Q: The target is a response regulator receiver domain-containing protein from Bradyrhizobium, possibly one domain of it: MNKKALICVVDDDALLRNSLSNLLRAAGHEVACFESAESFLDSEESDRCDCVVSDIHMPGLSGIDLVERVAEMSDAPKVILITGHPEESWRERAMYSGTAGFLRKPIEAQSLLDIVQRSVDA

The starting minibinder is: SMTSAERLEELLRRLPGRAQEIVRDTIEGARERLAEARTPEEARRYLEDGFDGNEPEIEKAEELLEAGAPSPELEILLLEIQLFIISAL

Predicted structure:
């Protein structure tokens, strides 16, 4: 609705990563995709993205680890985490580190678009 | 609260009839291959093959609409359905 933003999608699952990207681009956002938290953190986009949408369970650094790493940045983007089953311990860690929230699988497009827009507008 | 199957059905009903038929046939074909799966990895491969490439289901729906490029609303709806199905894996 309001401003268009750079959204970074982090997911080792190529089908889900592409599907998220296609929807966010169709909604008018600029999107950069990464197959790992490490590749995102090493990217130029990590310094300028407005919002990150990441799966929790990935090889290497998890989405929870990503939230913690991003929180160390001076102008940290909001991080939205995708989960099949939120565990209380992971939820508490993510909330203390500043996650913008969770999306449960299966993902409803309007829920994704709403939380992304709120994160960008904040 | 609504189940995932009920949500998917609600989304499918929003498609035009010809596009709806194609998407339902694709989903049914994926389910048939899932019934053959012996392991979780095999099941995932079958689902990926059934929904491989965001373009095939959209391209088929576009052809049936006889309109060249789909309306932006139809494109978004197809992407919503695809995201819902893929993320249910």
């Amino acid at each position: 609705m309001n401003k268009k933003a750079l959204i970074c999608v982090v997911d080792d699952d190529a089908l889900l990563r592409n599907s998220l990207s296609n929807l966010l681009r169709a909604a008018g956002h600029e999107v950069a995709c990464f197959e790992s938290a490490e590749s995102f953190l090493d990217s130029e986009e990590s310094d300028r993205c407005d919002c990150v949408v990441s799966d929790i369970h990935m090889p290497g650094l998890s989405g929870i680890d990503l939230v913690e790493r991003v929180a160390e940045m001076s102008d940290a983007p909001k991080v939205i985490l995708i989960t099949g089953h939120p565990e209380e311990s992971w939820r508490e860690r993510a909330m203390y580190s500043g996650t913008a929230g969770f999306l449960r699988k299966p993902i409803e497009a309007q829920s994704l678009l709403d939380i992304v827009q709120r994160s960008v507008d904040a | 609260s609504m189940t995932s199957a009920e949500r998917l059905e609600e989304l499918l009903r929003r498609l035009p009839g010809r596009a709806q038929e194609i998407v339902r046939d694709t989903i049914e074909g994926a389910r048939e291959r899932l019934a053959e799966a012996r392991t979780p990895e095999e099941a995932r491969r079958y689902l990926e093959d059934g929904f491989d490439g965001n373009e095939p289901e959209i391209e088929k729906a576009e052809e049936l609409l006889e309109a060249g490029a789909p309306s932006p609303e139809l494109e978004i709806l197809l992407l919503e359905i695809q995201l819902f199905i893929i993320s249910a894996l």

Where do they meet?

A: Mainly where binder helix 4 lies against a helical stretch of the target, Leu15 to Ala27, and its loop from Lys105 to Glu108. Every structure and binding outcome here is computed, not measured.

Q: What comes of changing the binder's serine 4 to phenylalanine and arginine 44 to asparagine?

A: Ser4 in helix 1 grazes target Pro106; Arg44 in helix 3 forms a salt bridge with target Asp13. The pair is predicted to bind worse. Neither new residue holds a contact, and binder Arg7 loses its bridge to target Glu108, so uncompensated loss of charge pairing may be responsible.

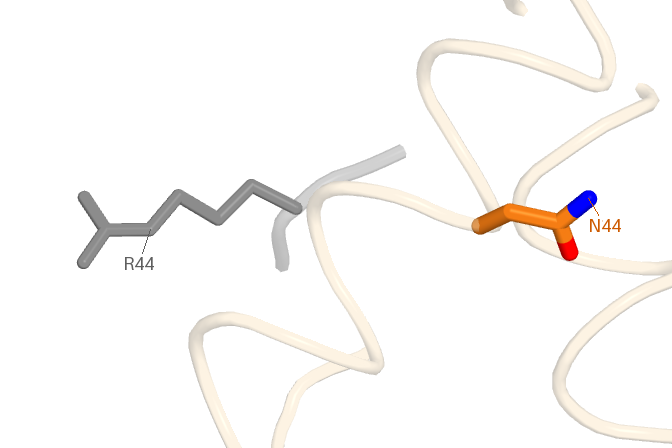
Arginine 44 to asparagine, old side chain gray and new orange, with no target residue (otherwise blue) near enough to draw. Only one of the repeated predictions is pictured each time, with dashes for its possible hydrogen bonds; the description keeps to bonds found in a majority of the models.

Q: And leucine 79 to histidine with phenylalanine 84 to leucine?

A: In helix 4, Leu79 rests on target Asn22 and Leu23, and Phe84 on target Pro106 and Glu108. This step ranks lower. His79 keeps its partners but is more polar, while Leu84 misses Glu108; either could weaken packing.

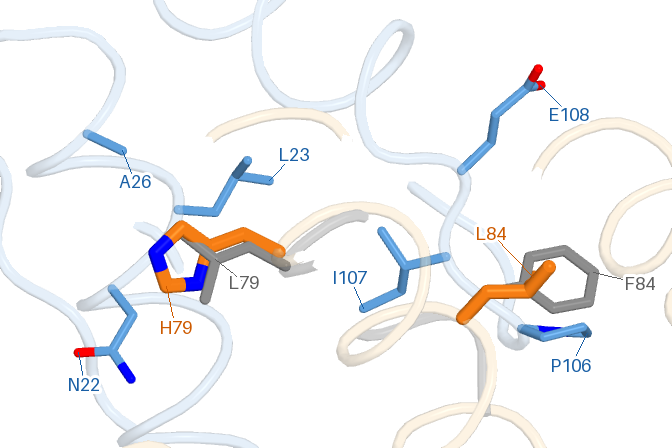
Leucine 79 to histidine and phenylalanine 84 to leucine, near target Asn22, Leu23 and Pro106.

Q: Arginine 44 to glutamate with leucine 83 to isoleucine?

A: Arg44 pairs with target Asp13; Leu83 in helix 4 meets target Ser19, Leu20 and Ile107. The predicted effect is negative. No reliable pose emerges, though charge repulsion or isoleucine's different branching could contribute.

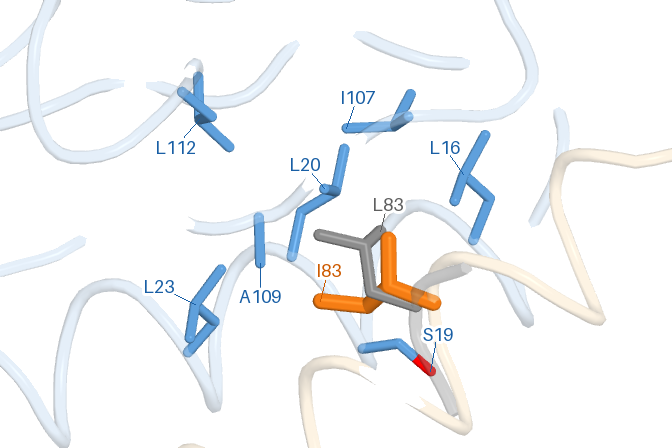
Leucine 83 to isoleucine, near target Leu20 and Ile107.

Q: Asparagine 54 to glutamate, isoleucine 76 to alanine and serine 87 to alanine?

A: Asn54 skims target Asn22, and Ile76 target Leu23 and Ala26. Ser87 hydrogen-bonds to the backbone of target Ile107. The predicted loss is large, and the placement uncertain. Removing serine's hydroxyl is one plausible cause.

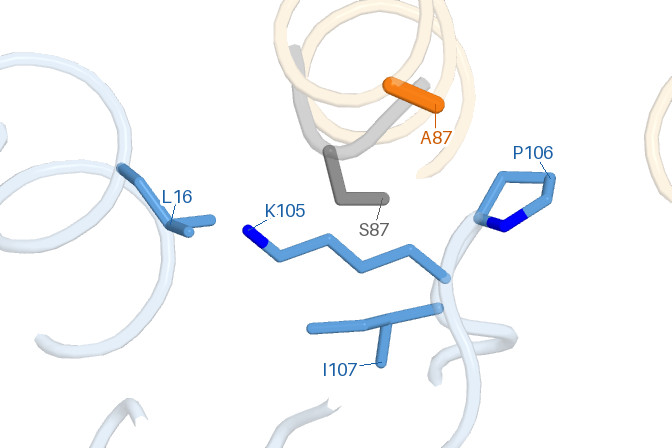
Serine 87 to alanine, beside target Pro106 and Ile107.

Q: What about asparagine 54 to valine with leucine 83 to lysine?

A: Asn54 is peripheral, while Leu83 nestles against target Leu20 and Ile107. This ranks far lower, without a dependable pose. Burying lysine's charge among hydrophobic residues would probably be costly.

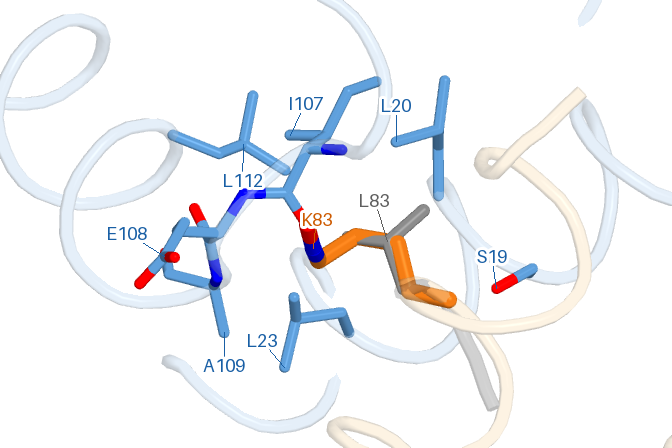
Leucine 83 to lysine, near target Leu20, Leu23 and Ile107.

Q: Isoleucine 76 to methionine with glutamine 82 to arginine?

A: Both sit in helix 4, Ile76 brushing target Leu23 and Ala26, and Gln82 target Ser19. The design is predicted to bind better and becomes the template, the basis for further replacements. Met76 settles onto target Leu23, Ala26 and Ala27, whereas Arg82 only grazes target Leu15 and Ser19. Methionine's reach may suit this nonpolar patch, but neither replacement is tested alone.

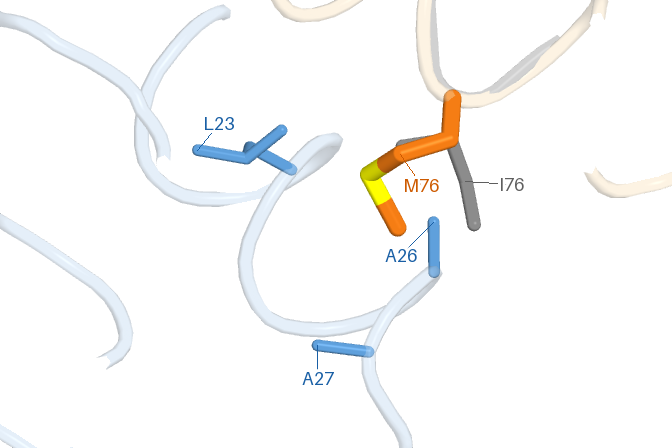
Isoleucine 76 to methionine, beside target Leu23, Ala26 and Ala27.

Q: Glutamine 20 to arginine, glutamate 48 to serine and serine 71 to proline?

A: Only Glu48 steadily touches the target, at Leu15. The step ranks below the template. Ser48 keeps that contact, while binder Leu47 leaves Leu15 and Phe84 gains target Glu108. These shifts offer no clear explanation.

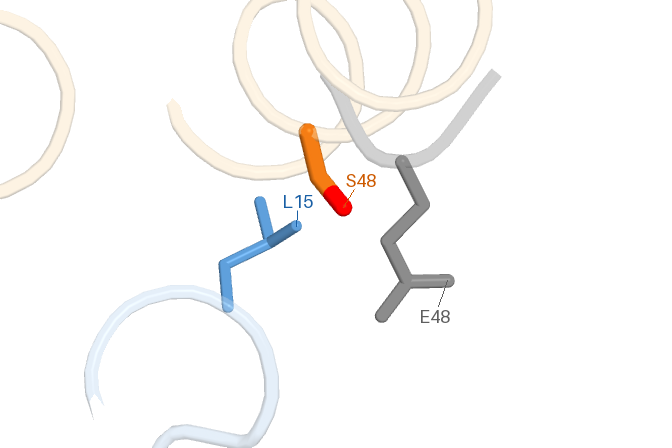
Glutamate 48 to serine, beside target Leu15.

Q: Valine 23, methionine 76 and serine 87, each to alanine?

A: Val23 has no lasting target contact, Met76 covers the patch around target Ala26, and Ser87 bonds to target Ile107. Binding is far less likely, by the model, and the pose is unresolved. Alanine presumably supplies neither the reach nor the hydrogen bond.

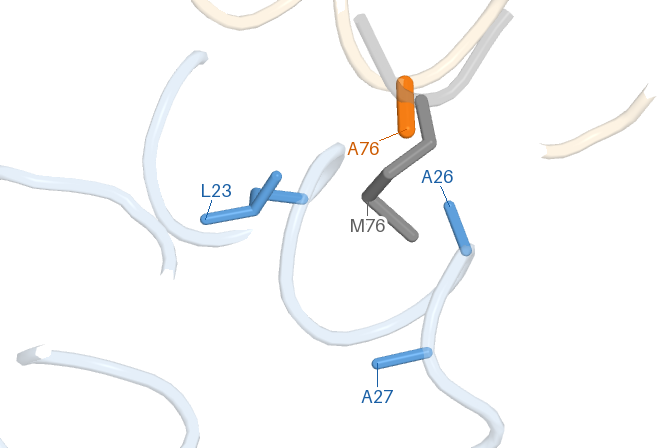
Methionine 76 to alanine, near target Leu23, Ala26 and Ala27.

Q: Arginine 44 to glutamate, methionine 76 to glutamate and phenylalanine 84 to glutamine?

A: Their respective target partners are Asp13, the Ala26 patch and Pro106. A large predicted loss follows, with no trustworthy pose. Like charges may repel, and polar groups may suit those nonpolar surfaces poorly.

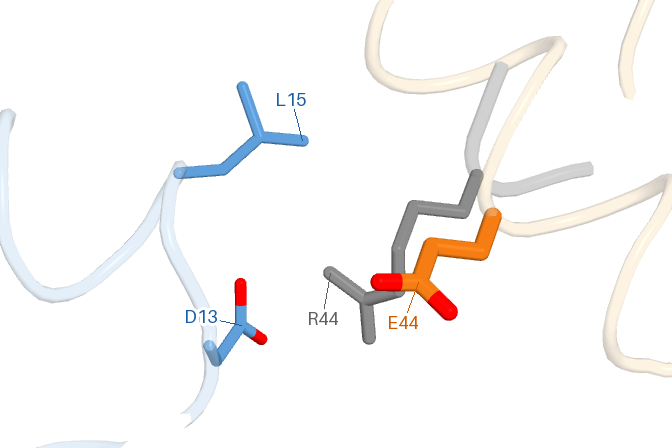
Arginine 44 to glutamate, near target Asp13 and Leu15.

Q: How about glutamate 48 to serine with asparagine 54 to serine?

A: In helix 3, Glu48 touches target Leu15, and Asn54 now has no steady partner. The prediction is about unchanged, so the template stays. Ser48 still reaches Leu15, suggesting that contact needs no charge.

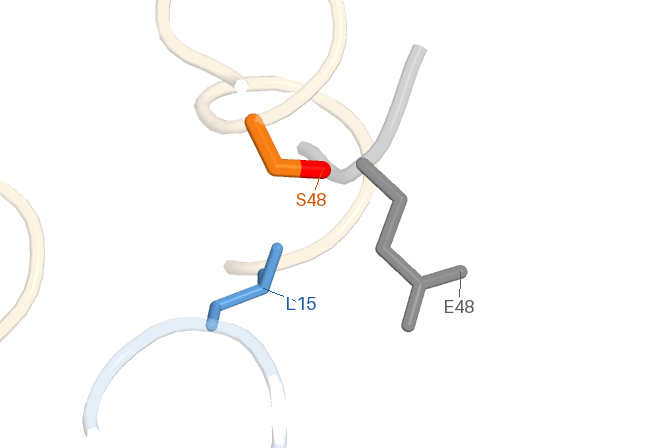
Glutamate 48 to serine, with target Leu15.

Q: Glutamine 20 to arginine with asparagine 54 to serine?

A: Neither original residue holds onto the target. The variant is predicted to bind worse. The new residues make no steady contact either, and shifts elsewhere match the previous step's, leaving the loss unexplained.

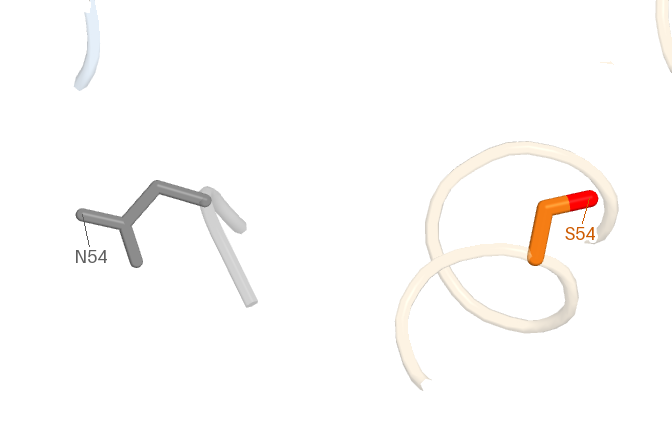
Asparagine 54 to serine, with no target residue close enough to draw.

Q: Glutamine 20 to arginine, asparagine 54 to serine and serine 71 to proline?

A: These lie in helices 2, 3 and 4, all without stable target contacts. The predicted gain is large, and this becomes the template. The new residues still have no steady partners, but binder Arg33 now forms a salt bridge with target Asp13 and leans on Leu15, while binder Arg82 hydrogen-bonds to target Asn18. The bridges from binder Arg7 and Arg44 disappear.

Only Pro71 separates this from the previous step, yet it also appears in an earlier losing combination. Its benefit therefore seems to depend on context, perhaps through a backbone constraint that adjusts how the helices sit.

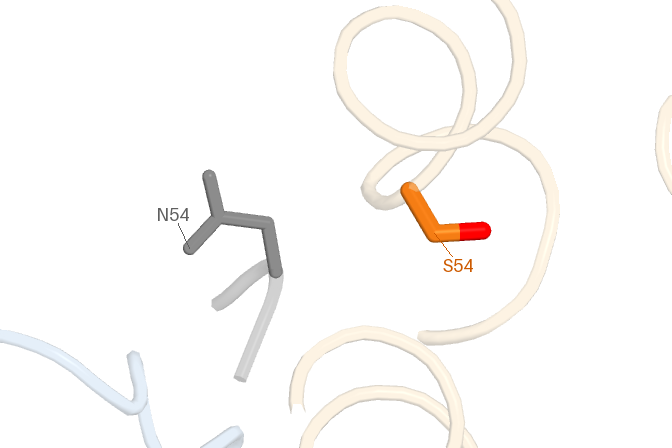
Asparagine 54 to serine, with no target residue within drawing range.

Q: Leucine 83 to phenylalanine with alanine 88 to leucine?

A: Leu83 fits against target Ser19, Leu20 and Ile107, and Ala88 against target Pro106. The pair ranks far below the template and cannot be placed reliably. Extra bulk may crowd either spot.

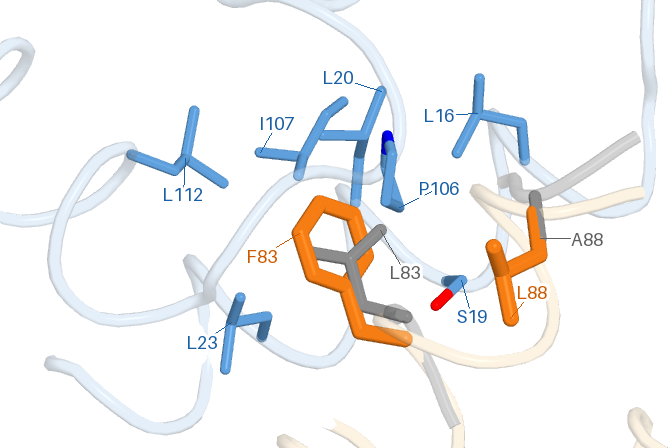
Leucine 83 to phenylalanine and alanine 88 to leucine, near target Leu20, Pro106 and Ile107.

Q: Arginine 33 to histidine, leucine 83 to glutamate and alanine 88 to threonine?

A: Arg33 bridges to target Asp13, Leu83 meets target Leu20 and Ile107, and Ala88 touches target Pro106. The predicted effect is strongly negative, with the pose in doubt. A lost salt bridge and a buried charge are both candidates.

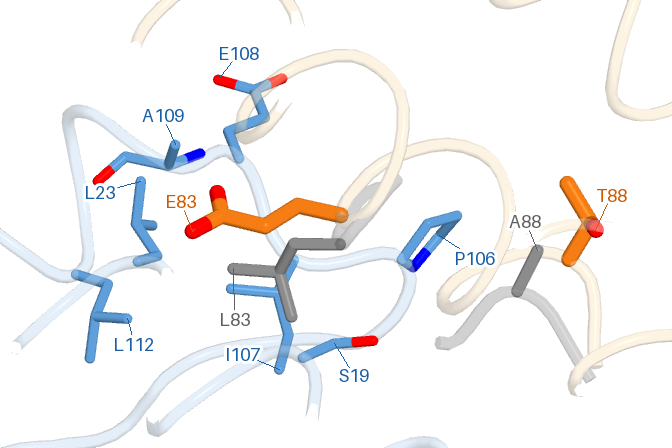
Leucine 83 to glutamate and alanine 88 to threonine, near target Ser19, Pro106 and Ile107.

Q: Aspartate 49 to isoleucine, phenylalanine 84 to aspartate and serine 87 to phenylalanine?

A: All face the target loop: Asp49 grazes its Pro106, Phe84 covers its Pro106 and Glu108, and Ser87 bonds to its Ile107. This is predicted to bind far worse. No pose is convincing, but Asp84 could repel Glu108, and Phe87 would put bulk where a hydroxyl fits.

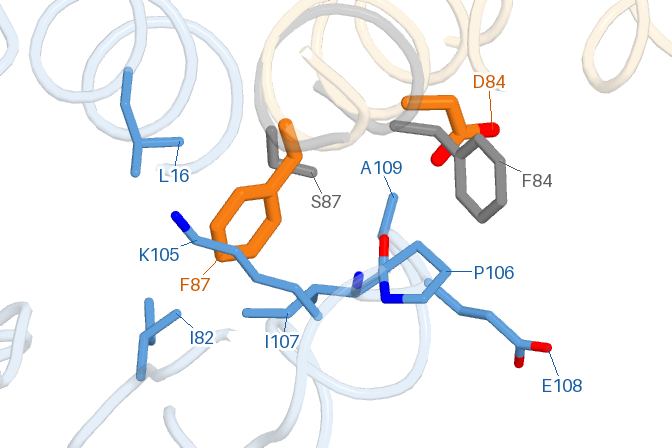
Serine 87 to phenylalanine and phenylalanine 84 to aspartate, near target Pro106, Ile107 and Glu108.

Q: Aspartate 49 to isoleucine, methionine 76 to tyrosine and serine 87 to tryptophan?

A: Asp49 and Ser87 face that same loop, while Met76 lies on target Ala26 and Ala27. The result is a large predicted loss and no settled pose. The rings may be too big, particularly against the loop's backbone.

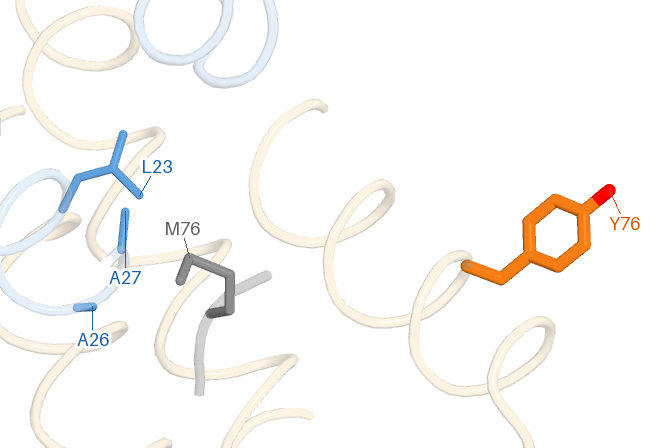
Methionine 76 to tyrosine, near target Leu23, Ala26 and Ala27.

Q: Leucine 83 to tyrosine with serine 87 to tyrosine?

A: Both originals touch target Ile107 from neighboring helical turns. By the model, binding is much less likely. The geometry is uncertain, but the tyrosines might hold helix 4 away from the target.

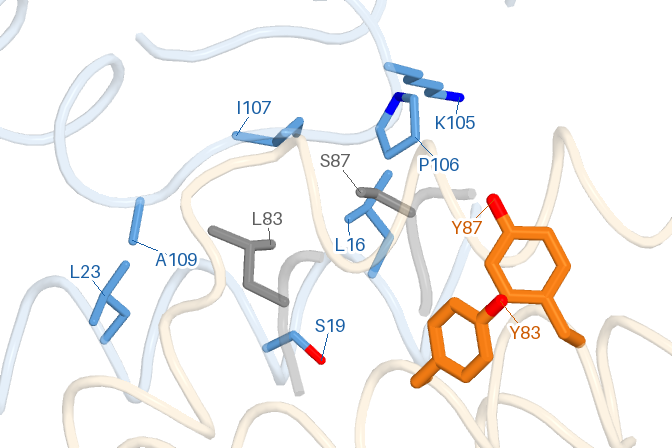
Leucine 83 and serine 87 to tyrosine, near target Leu16, Ser19 and Ile107.

Q: Which design ranks highest overall?

A: The template carrying Arg20, Ser54, Pro71, Met76 and Arg82, predicted to bind far better than the start, with a confidently modelled interface: SMTSAERLEELLRRLPGRAREIVRDTIEGARERLAEARTPEEARRYLEDGFDGSEPEIEKAEELLEAGAPPPELEMLLLEIRLFIISAL

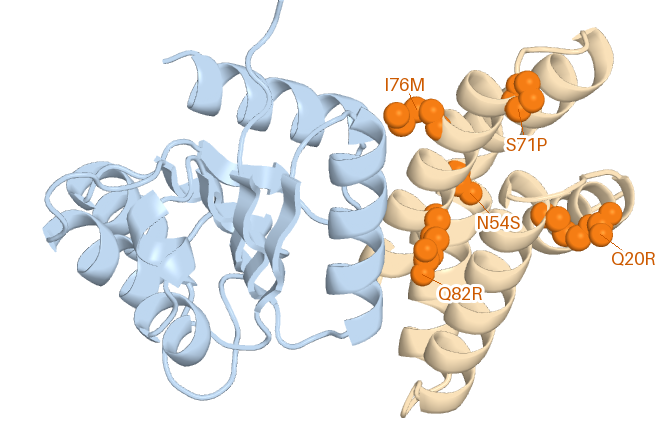
The final complex, target pale blue and binder pale orange, with side chains that differ from the start as orange spheres.

Q: What does this target want from a binder?

A: The predictions favor a largely hydrophobic face on helix 4: Met76 on target Ala26 and Ala27, Leu79 on target Asn22 and Leu23, Leu83 on target Leu20 and Ile107, Phe84 on target Pro106, and Ile86 on target Leu15 and Leu16. Beside the target loop they favor small residues, Ala88 and a Ser87 that bonds to the backbone of target Ile107. Binder Arg33 and Arg82 supply polar partners for target Asp13 and Asn18.

They disfavor charged or aromatic residues at binder position 83, polar ones at 84, and alanine or rings at 87, although all that evidence comes from combined replacements. Positions away from the interface also matter, and are best judged in combination.